Interviewer: The target is a glyoxalase from Gammaproteobacteria: MISYVTVGTNDFARAEGFFNELLVELNVAQSMKTDRMIFWADESQGVGFSVVKPLDGEPATVGNGVMIALSAKDKDQVDRAYHKALSLGGTDEGEPGIRGLGFYVAYFRDLDGNKFNIFCAKP

The starting nanobody, numbered sequentially along its chain, is: QVQLVESGGGLVQAGGSLTLSCVASGRTRFVKLMGWFRQAPGKEREFVAAINWNSGGTNYADSVKGRFTISRDDAKNTVYLQMNSLKPEETAVYYCAATFTLLSPDDSSWYGYWGQGTQVTVSS

Predicted complex (target, then binder):
């Protein structure tokens, strides 16, 4: 159903560095880059993630209530991706832990304030 | 990643026809748009036509509507540009391009993959 998701950035090079290092922990490498967008294609899920300079040229903003869930294979991958995000300057929004539907989940924001979780099924 | 190879360029008399081909290979699963751009000497690259890979929807520059047709062959990962009633001012290098996004099909800044180009020369 979802083909790809786009989030905005106010610092293109910084966002590139953040997601390159973060998404390596999820085994996803950068697949396309132009002067205005970077795209990471997840071959295993057939879904893409992208960072863009906003089309209208105005500063990027964060939508209230928007959160992007990133699937991980296991608990260790959740932990590594979460700690990687924080080490890159991301904002902590919830330490890894079991949530009420049998998932192991962690939450953070990137350097533009976009909110994410990393999750896997509870072992 | 994605490799694009154009063919079919050449010399043609004004009023004539020519068909360009572009074969895509590599990581083509994520391609959303393929298109043609052209660049005459001393001018900026300009949009010619684009096709939505999934829906088959097309977009044309106003200057070529009714004369040019973009089409695709999914089995061959190939896009075609049929150019009819060619004019001398359409002399240019024609580039095939591809992108993983659906934004602004006529804006070259969204296309991340480009072929090497094929020369089209229209003699008067």
């Amino acid at each position: 159903m979802i083909s790809y998701v786009t989030v905005g950035t106010n610092d293109f090079a910084r966002a590139e560095g953040f997601f390159n290092e973060l998404l390596v922990e999820l085994n996803v490498a950068q697949s396309m880059k132009t002067d205005r967008m970077i795209f990471w294609a997840d071959e295993s899920q057939g879904v893409g993630f992208s960072v863009v300079k906003p089309l209208d040229g105005e500063p990027a903003t964060v939508g209230n209530g928007v959160m992007i869930a990133l699937s991980a294979k296991d608990k260790d991958q959740v932990d590594r991706a979460y700690h990687k995000a924080l080490s890159l300057g991301g904002t902590d929004e919830g330490e890894p832990g079991i949530r009420g539907l049998g998932f192991y989940v962690a939450y953070f924001r990137d350097l533009d304030g976009n909110k994410f979780n990393i999750f896997c099924a509870k072992p | 990643q994605v490799q694009l190879v154009e063919s079919g360029g050449g010399l043609v008399q004004a009023g004539g026809s020519l068909t360009l081909s572009c074969v895509a290979s590599g990581r083509t699963r994520f391609v959303k748009l393929m298109g043609w751009f052209r660049q005459a000497p001393g001018k900026e690259r300009e949009f010619v036509a684009a096709i939505n890979w999934n829906s088959g929807g097309t977009n044309y520059a106003d200057s070529v509507k009714g004369r040019f047709t973009i089409s695709r062959d999914d089995a061959k990962n190939t896009v075609y540009l049929q150019m009819n009633s060619l004019k001398p001012e359409e002399t240019a290098v024609y580039y095939c391009a591809a992108t993983f996004t659906l934004l602004s099909p006529d804006d070259s800044s969204w296309y991340g993959y480009w072929g090497q180009g094929t020369q089209v020369t229209v003699s008067s």

Designer: All the structures and binding outcomes here are computed predictions, not measurements.

Interviewer: The first trial is Gly112Ala, in the binder's CDR3. Is this variant a stronger binder than the starting design?

Designer: No, it is predicted to be far weaker. Gly112 only grazes target Met32, Lys33 and Thr34, yet with alanine the binder cannot be placed with confidence. Perhaps there is no room for a methyl group, or the loop needs a backbone shape that favors glycine.

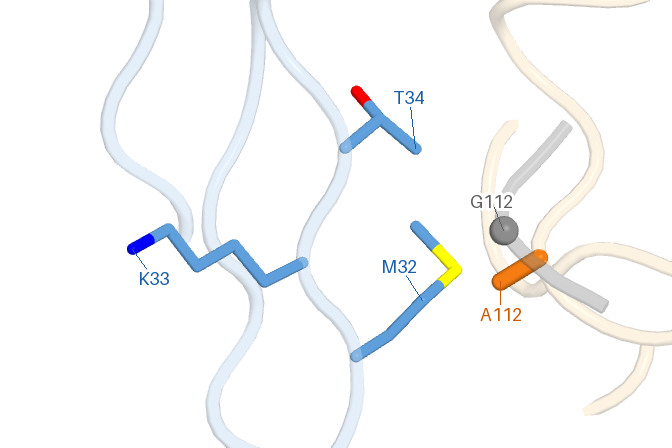
Gly112Ala beside target Met32, Lys33 and Thr34, with the old side chain gray, the new one orange and target residues blue. These views use one predicted model apiece and draw its polar contacts as dashes; some don't hold up in repeat predictions, and the text doesn't count them.

Interviewer: After Arg29Asn, in CDR1, how well does the nanobody bind?

Designer: About as well as before, by prediction. Arg29 hydrogen-bonds to the backbone of target Glu43, while the shorter asparagine makes no lasting contact. That bond seems dispensable here, and the starting design remains the current lead.

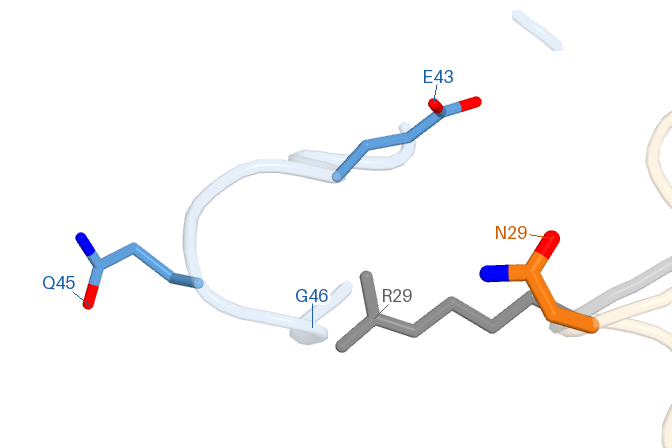
Arg29Asn with target Glu43, Gln45 and Gly46.

Interviewer: Before I put Phe30Asn on the order sheet, does it hurt binding?

Designer: Yes, predicted binding suffers badly. This CDR1 ring rests against target Ala41, Glu43, Gly46 and Val47, and with asparagine no reliable complex emerges. A small polar amide probably cannot replace that broad hydrophobic surface.

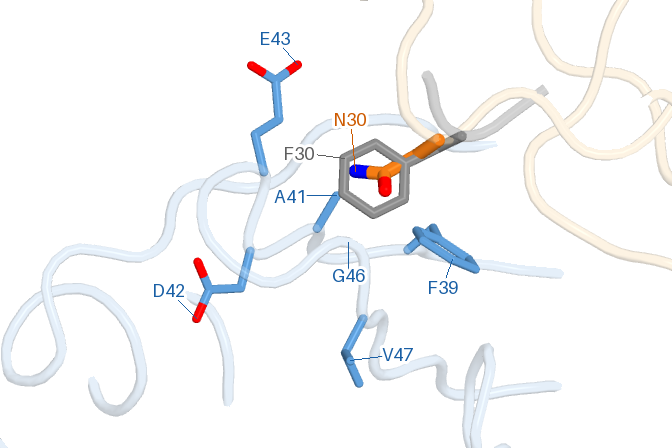
Phe30Asn with target Phe39, Ala41, Asp42, Glu43, Gly46 and Val47.

Interviewer: Will the target be bound less tightly after Ser109Glu, in CDR3?

Designer: No, about equally tightly in the model. Both residues lie against target Arg36 and hydrogen-bond to target Thr34 through their own backbone. Glutamate brings negative charge near the arginine but forms no salt bridge, and binder Asp107 loses its bridge to that residue.

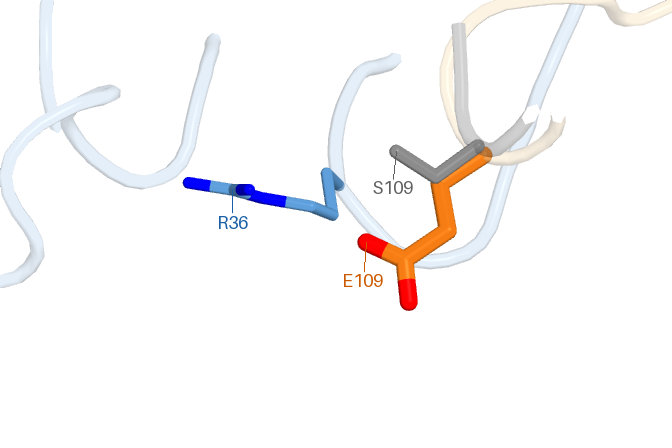
Ser109Glu with target Arg36.

Interviewer: Is the Phe100Met variant a stronger binder than the current lead?

Designer: No, it is predicted to be equivalent. At this CDR3 position, methionine covers the same target strand residues as phenylalanine: Ser31, Met32 and Phe39. A flexible chain can apparently stand in for the ring.

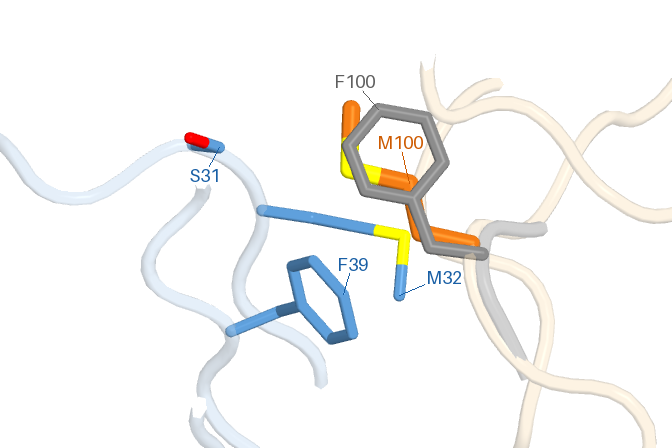
Phe100Met with target Ser31, Met32 and Phe39.

Interviewer: How well does the nanobody bind after Tyr111Thr, also in CDR3?

Designer: Far less well, the prediction says. Tyr111 only brushes target Thr34, but threonine leaves the binding arrangement uncertain. So light a contact does not explain the loss. The tyrosine may instead support the loop's shape.

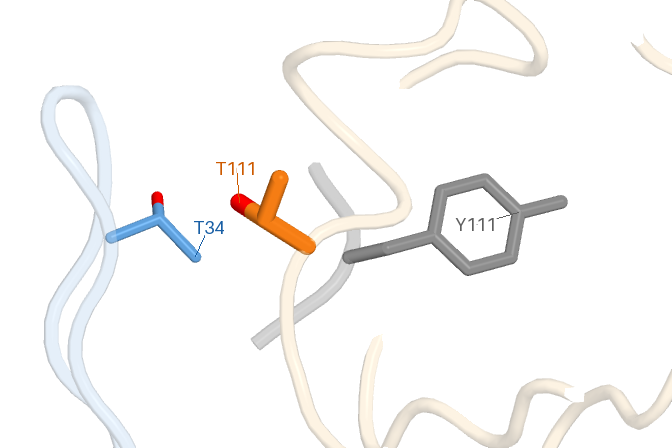
Tyr111Thr with target Thr34.

Interviewer: Suppose I order Phe100Asn. Does that hurt binding?

Designer: No, it is computed to be essentially neutral. Asparagine keeps the packing against target Met32 and Phe39 but not Ser31. Meanwhile, binder Thr99 settles against target Met32, and binder Thr101 against target Tyr4, which may offset the missing ring.

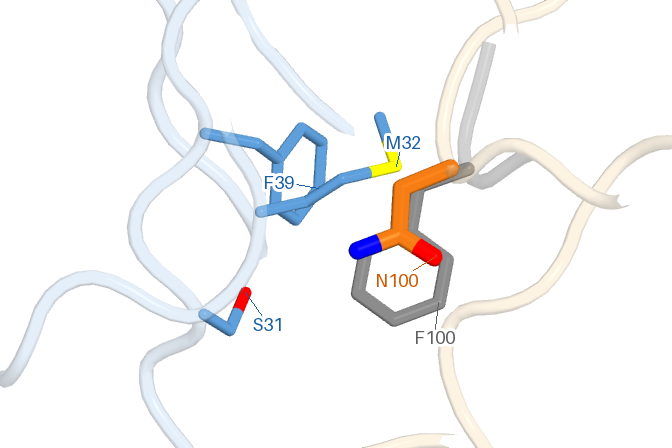
Phe100Asn with target Ser31, Met32 and Phe39.

Interviewer: Does Trp110Phe, in CDR3, loosen the hold on the target?

Designer: No, the expected hold is about the same. The smaller ring still meets target Arg36, Met37 and Leu55, and binder Thr99 gains contact with target Met32. This patch does not seem to need tryptophan's full bulk.

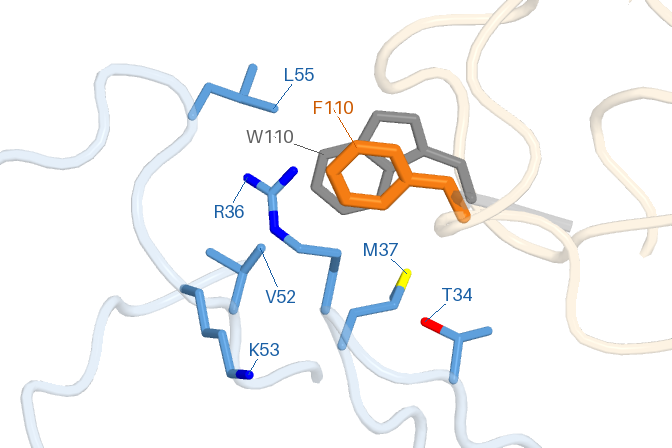
Trp110Phe with target Thr34, Arg36, Met37, Val52, Lys53 and Leu55.

Interviewer: Does Leu102Tyr make a stronger binder than the current lead?

Designer: No, a comparable one by prediction. Either residue hydrogen-bonds to target Tyr4 through the CDR3 backbone, which may be why the side chain swap matters little. Binder Thr101 also comes to rest on that target tyrosine, without evident benefit.

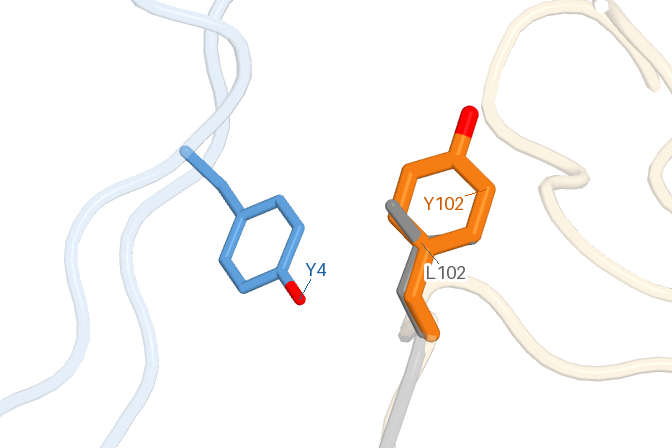
Leu102Tyr with target Tyr4.

Interviewer: And how good is binding after Tyr111Ser?

Designer: It is predicted to be much poorer. Tyrosine's light touch on target Thr34 gives way to a complex with no dependable orientation. Serine, like threonine, keeps a hydroxyl but lacks the ring, so a hydroxyl alone appears insufficient.

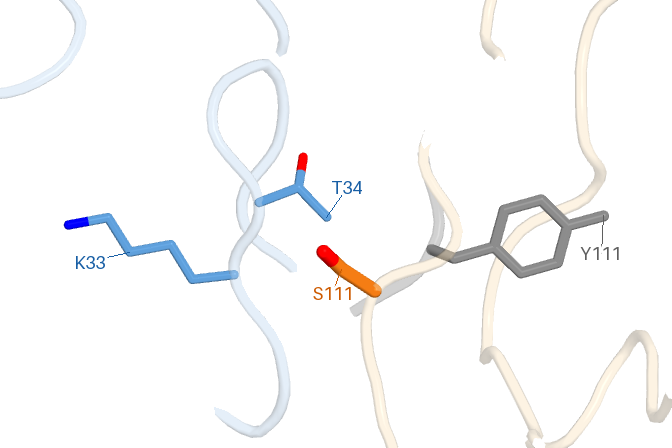
Tyr111Ser with target Lys33 and Thr34.

Interviewer: Before Leu103Tyr goes on the order sheet, does it harm binding?

Designer: No, it is predicted to help. Leu103, in CDR3, has no consistent contact with the target, whereas tyrosine reaches Val52 on a target strand. Binder Thr101 also gains packing against target Tyr4 and Phe39. The larger ring plausibly covers more hydrophobic surface and helps seat the loop. This variant becomes the current lead.

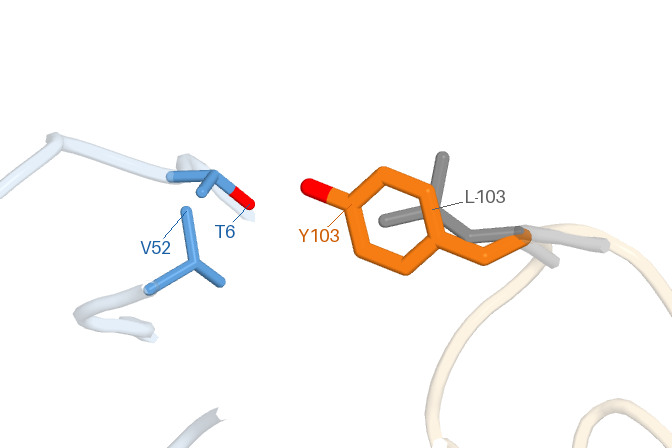
Leu103Tyr with target Thr6 and Val52.

Interviewer: Will the target be bound less tightly if Phe100Tyr is added?

Designer: No, modelled binding is about as tight. Both rings lie against target Ser31, Met32 and Phe39, and the added hydroxyl finds no hydrogen bond with the target. The current lead keeps Phe100.

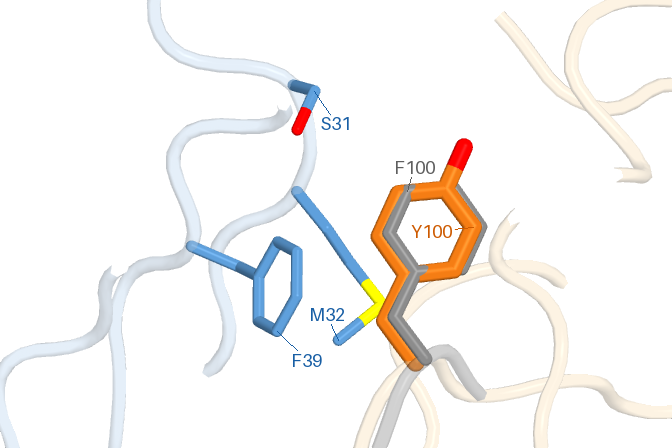
Phe100Tyr with target Ser31, Met32 and Phe39.

Interviewer: Is the Arg29Tyr variant stronger than the current lead?

Designer: No, it is predicted to be weaker. In the current lead, Arg29 forms a salt bridge with target Glu43 and hydrogen-bonds to its backbone. Tyrosine leans on target Gly46 instead. Binder Phe30 gains contact with target Phe39, but binder Arg27 loses its hydrogen bond to the backbone of target Ala41. Since asparagine is tolerated in the starting design, the cost may come from the bulky ring shifting CDR1, or from losing a salt bridge that the starting design lacks.

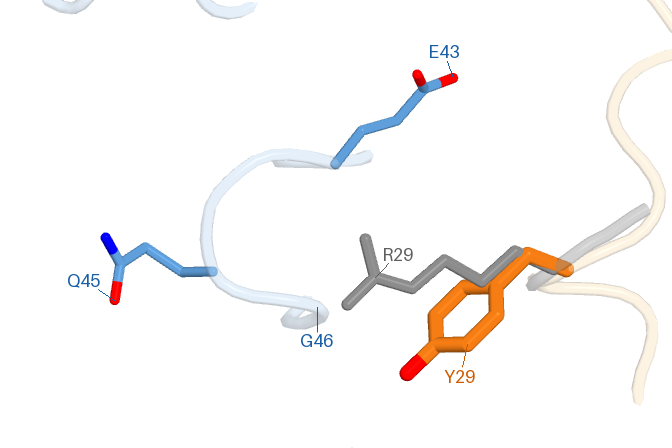
Arg29Tyr with target Glu43, Gln45 and Gly46.

Interviewer: After Tyr111His, how well does the nanobody bind?

Designer: Far worse, by prediction. Where tyrosine skims target Thr34, histidine yields no trustworthy placement of the binder. Even this aromatic replacement falls short, suggesting that the loop depends on tyrosine's larger, more hydrophobic ring.

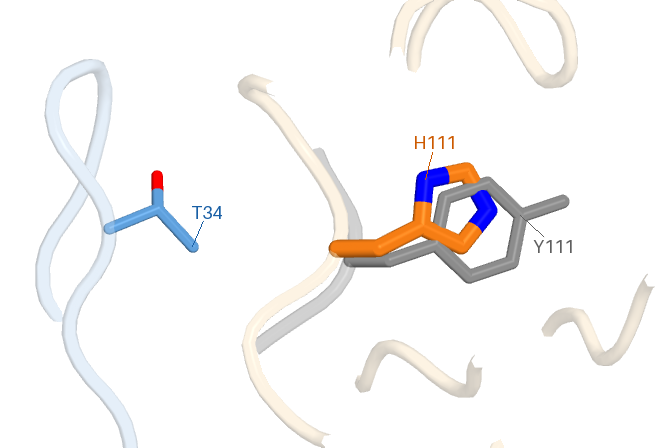
Tyr111His with target Thr34.

Interviewer: If I order Thr101Ile, in CDR3, does binding suffer?

Designer: No, predicted binding improves. Threonine sits against target Tyr4, Met37 and Phe39, and isoleucine keeps Tyr4 and Met37 while trading Phe39 for Thr6. Both side chains branch near the backbone, but isoleucine is larger and nonpolar, which probably suits this largely hydrophobic strand surface. It joins Leu103Tyr in the current lead.

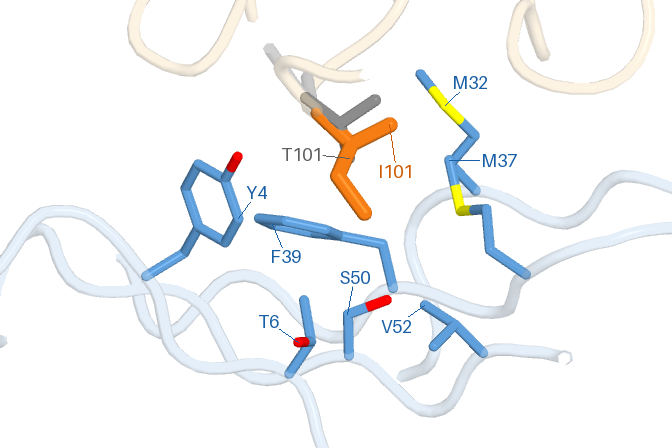
Thr101Ile with target Tyr4, Thr6, Met32, Met37, Phe39, Ser50 and Val52.

Interviewer: Will the target be held less tightly after Ala98Leu?

Designer: No, more tightly in the model, so the mutation is kept. At the base of CDR3, alanine and leucine both make only glancing contact with target Met32, so the contacts do not explain the gain. Leucine might brace the loop from within.

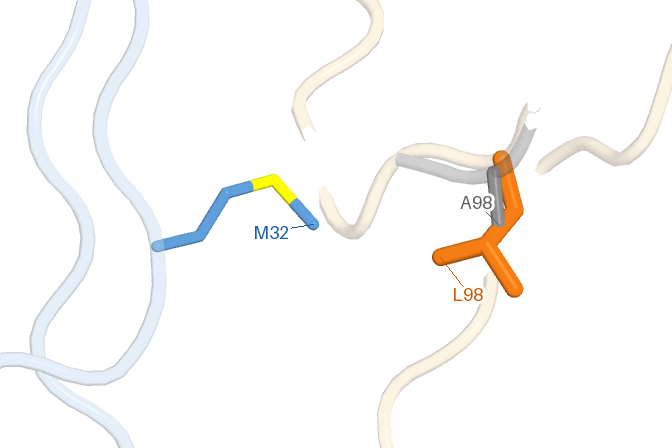
Ala98Leu with target Met32.

Interviewer: Which design comes out best overall?

Designer: Ala98Leu/Thr101Ile/Leu103Tyr, which is predicted to bind far better than the start, with moderate confidence in its interface. Its sequence is: QVQLVESGGGLVQAGGSLTLSCVASGRTRFVKLMGWFRQAPGKEREFVAAINWNSGGTNYADSVKGRFTISRDDAKNTVYLQMNSLKPEETAVYYCALTFILYSPDDSSWYGYWGQGTQVTVSS

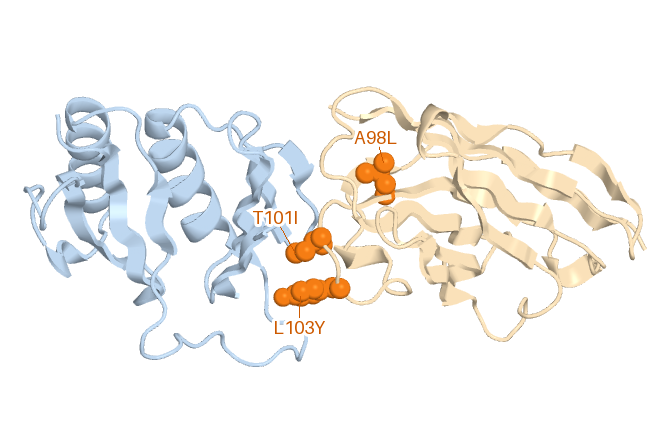
The whole final complex, with the target pale blue, the binder pale orange and the Ala98Leu/Thr101Ile/Leu103Tyr side chains as orange spheres.

Interviewer: So what does this target want from a binder?

Designer: The predictions favor larger hydrophobic or aromatic side chains at particular CDR3 positions: leucine at 98, isoleucine at 101 and tyrosine at 103. In the final complex, Ile101 retains its packing only on target Tyr4 and Tyr103 shows no steady contact, so some of the benefit may lie in shaping the loop.

In the binder's CDR1, they favor keeping Phe30 against target Ala41, Glu43, Gly46 and Val47, with Arg27 and Arg29 offering positive charge to target Glu43. Binder Lys32, Asp107 and Tyr113 make polar contacts with target Ser3, Arg36 and Ser31 respectively, though no trial mutates them.

There is latitude elsewhere. Binder position 100 accepts methionine, asparagine or tyrosine, and 110 accepts phenylalanine. Positions 102 and 109, which bond through their backbone, tolerate tyrosine and glutamate respectively.

The predictions argue against asparagine at binder position 30, tyrosine at 29, alanine at 112, and smaller polar residues at 111. Tyr111 and Gly112 hardly meet the target, yet every replacement tried sharply weakens predicted binding.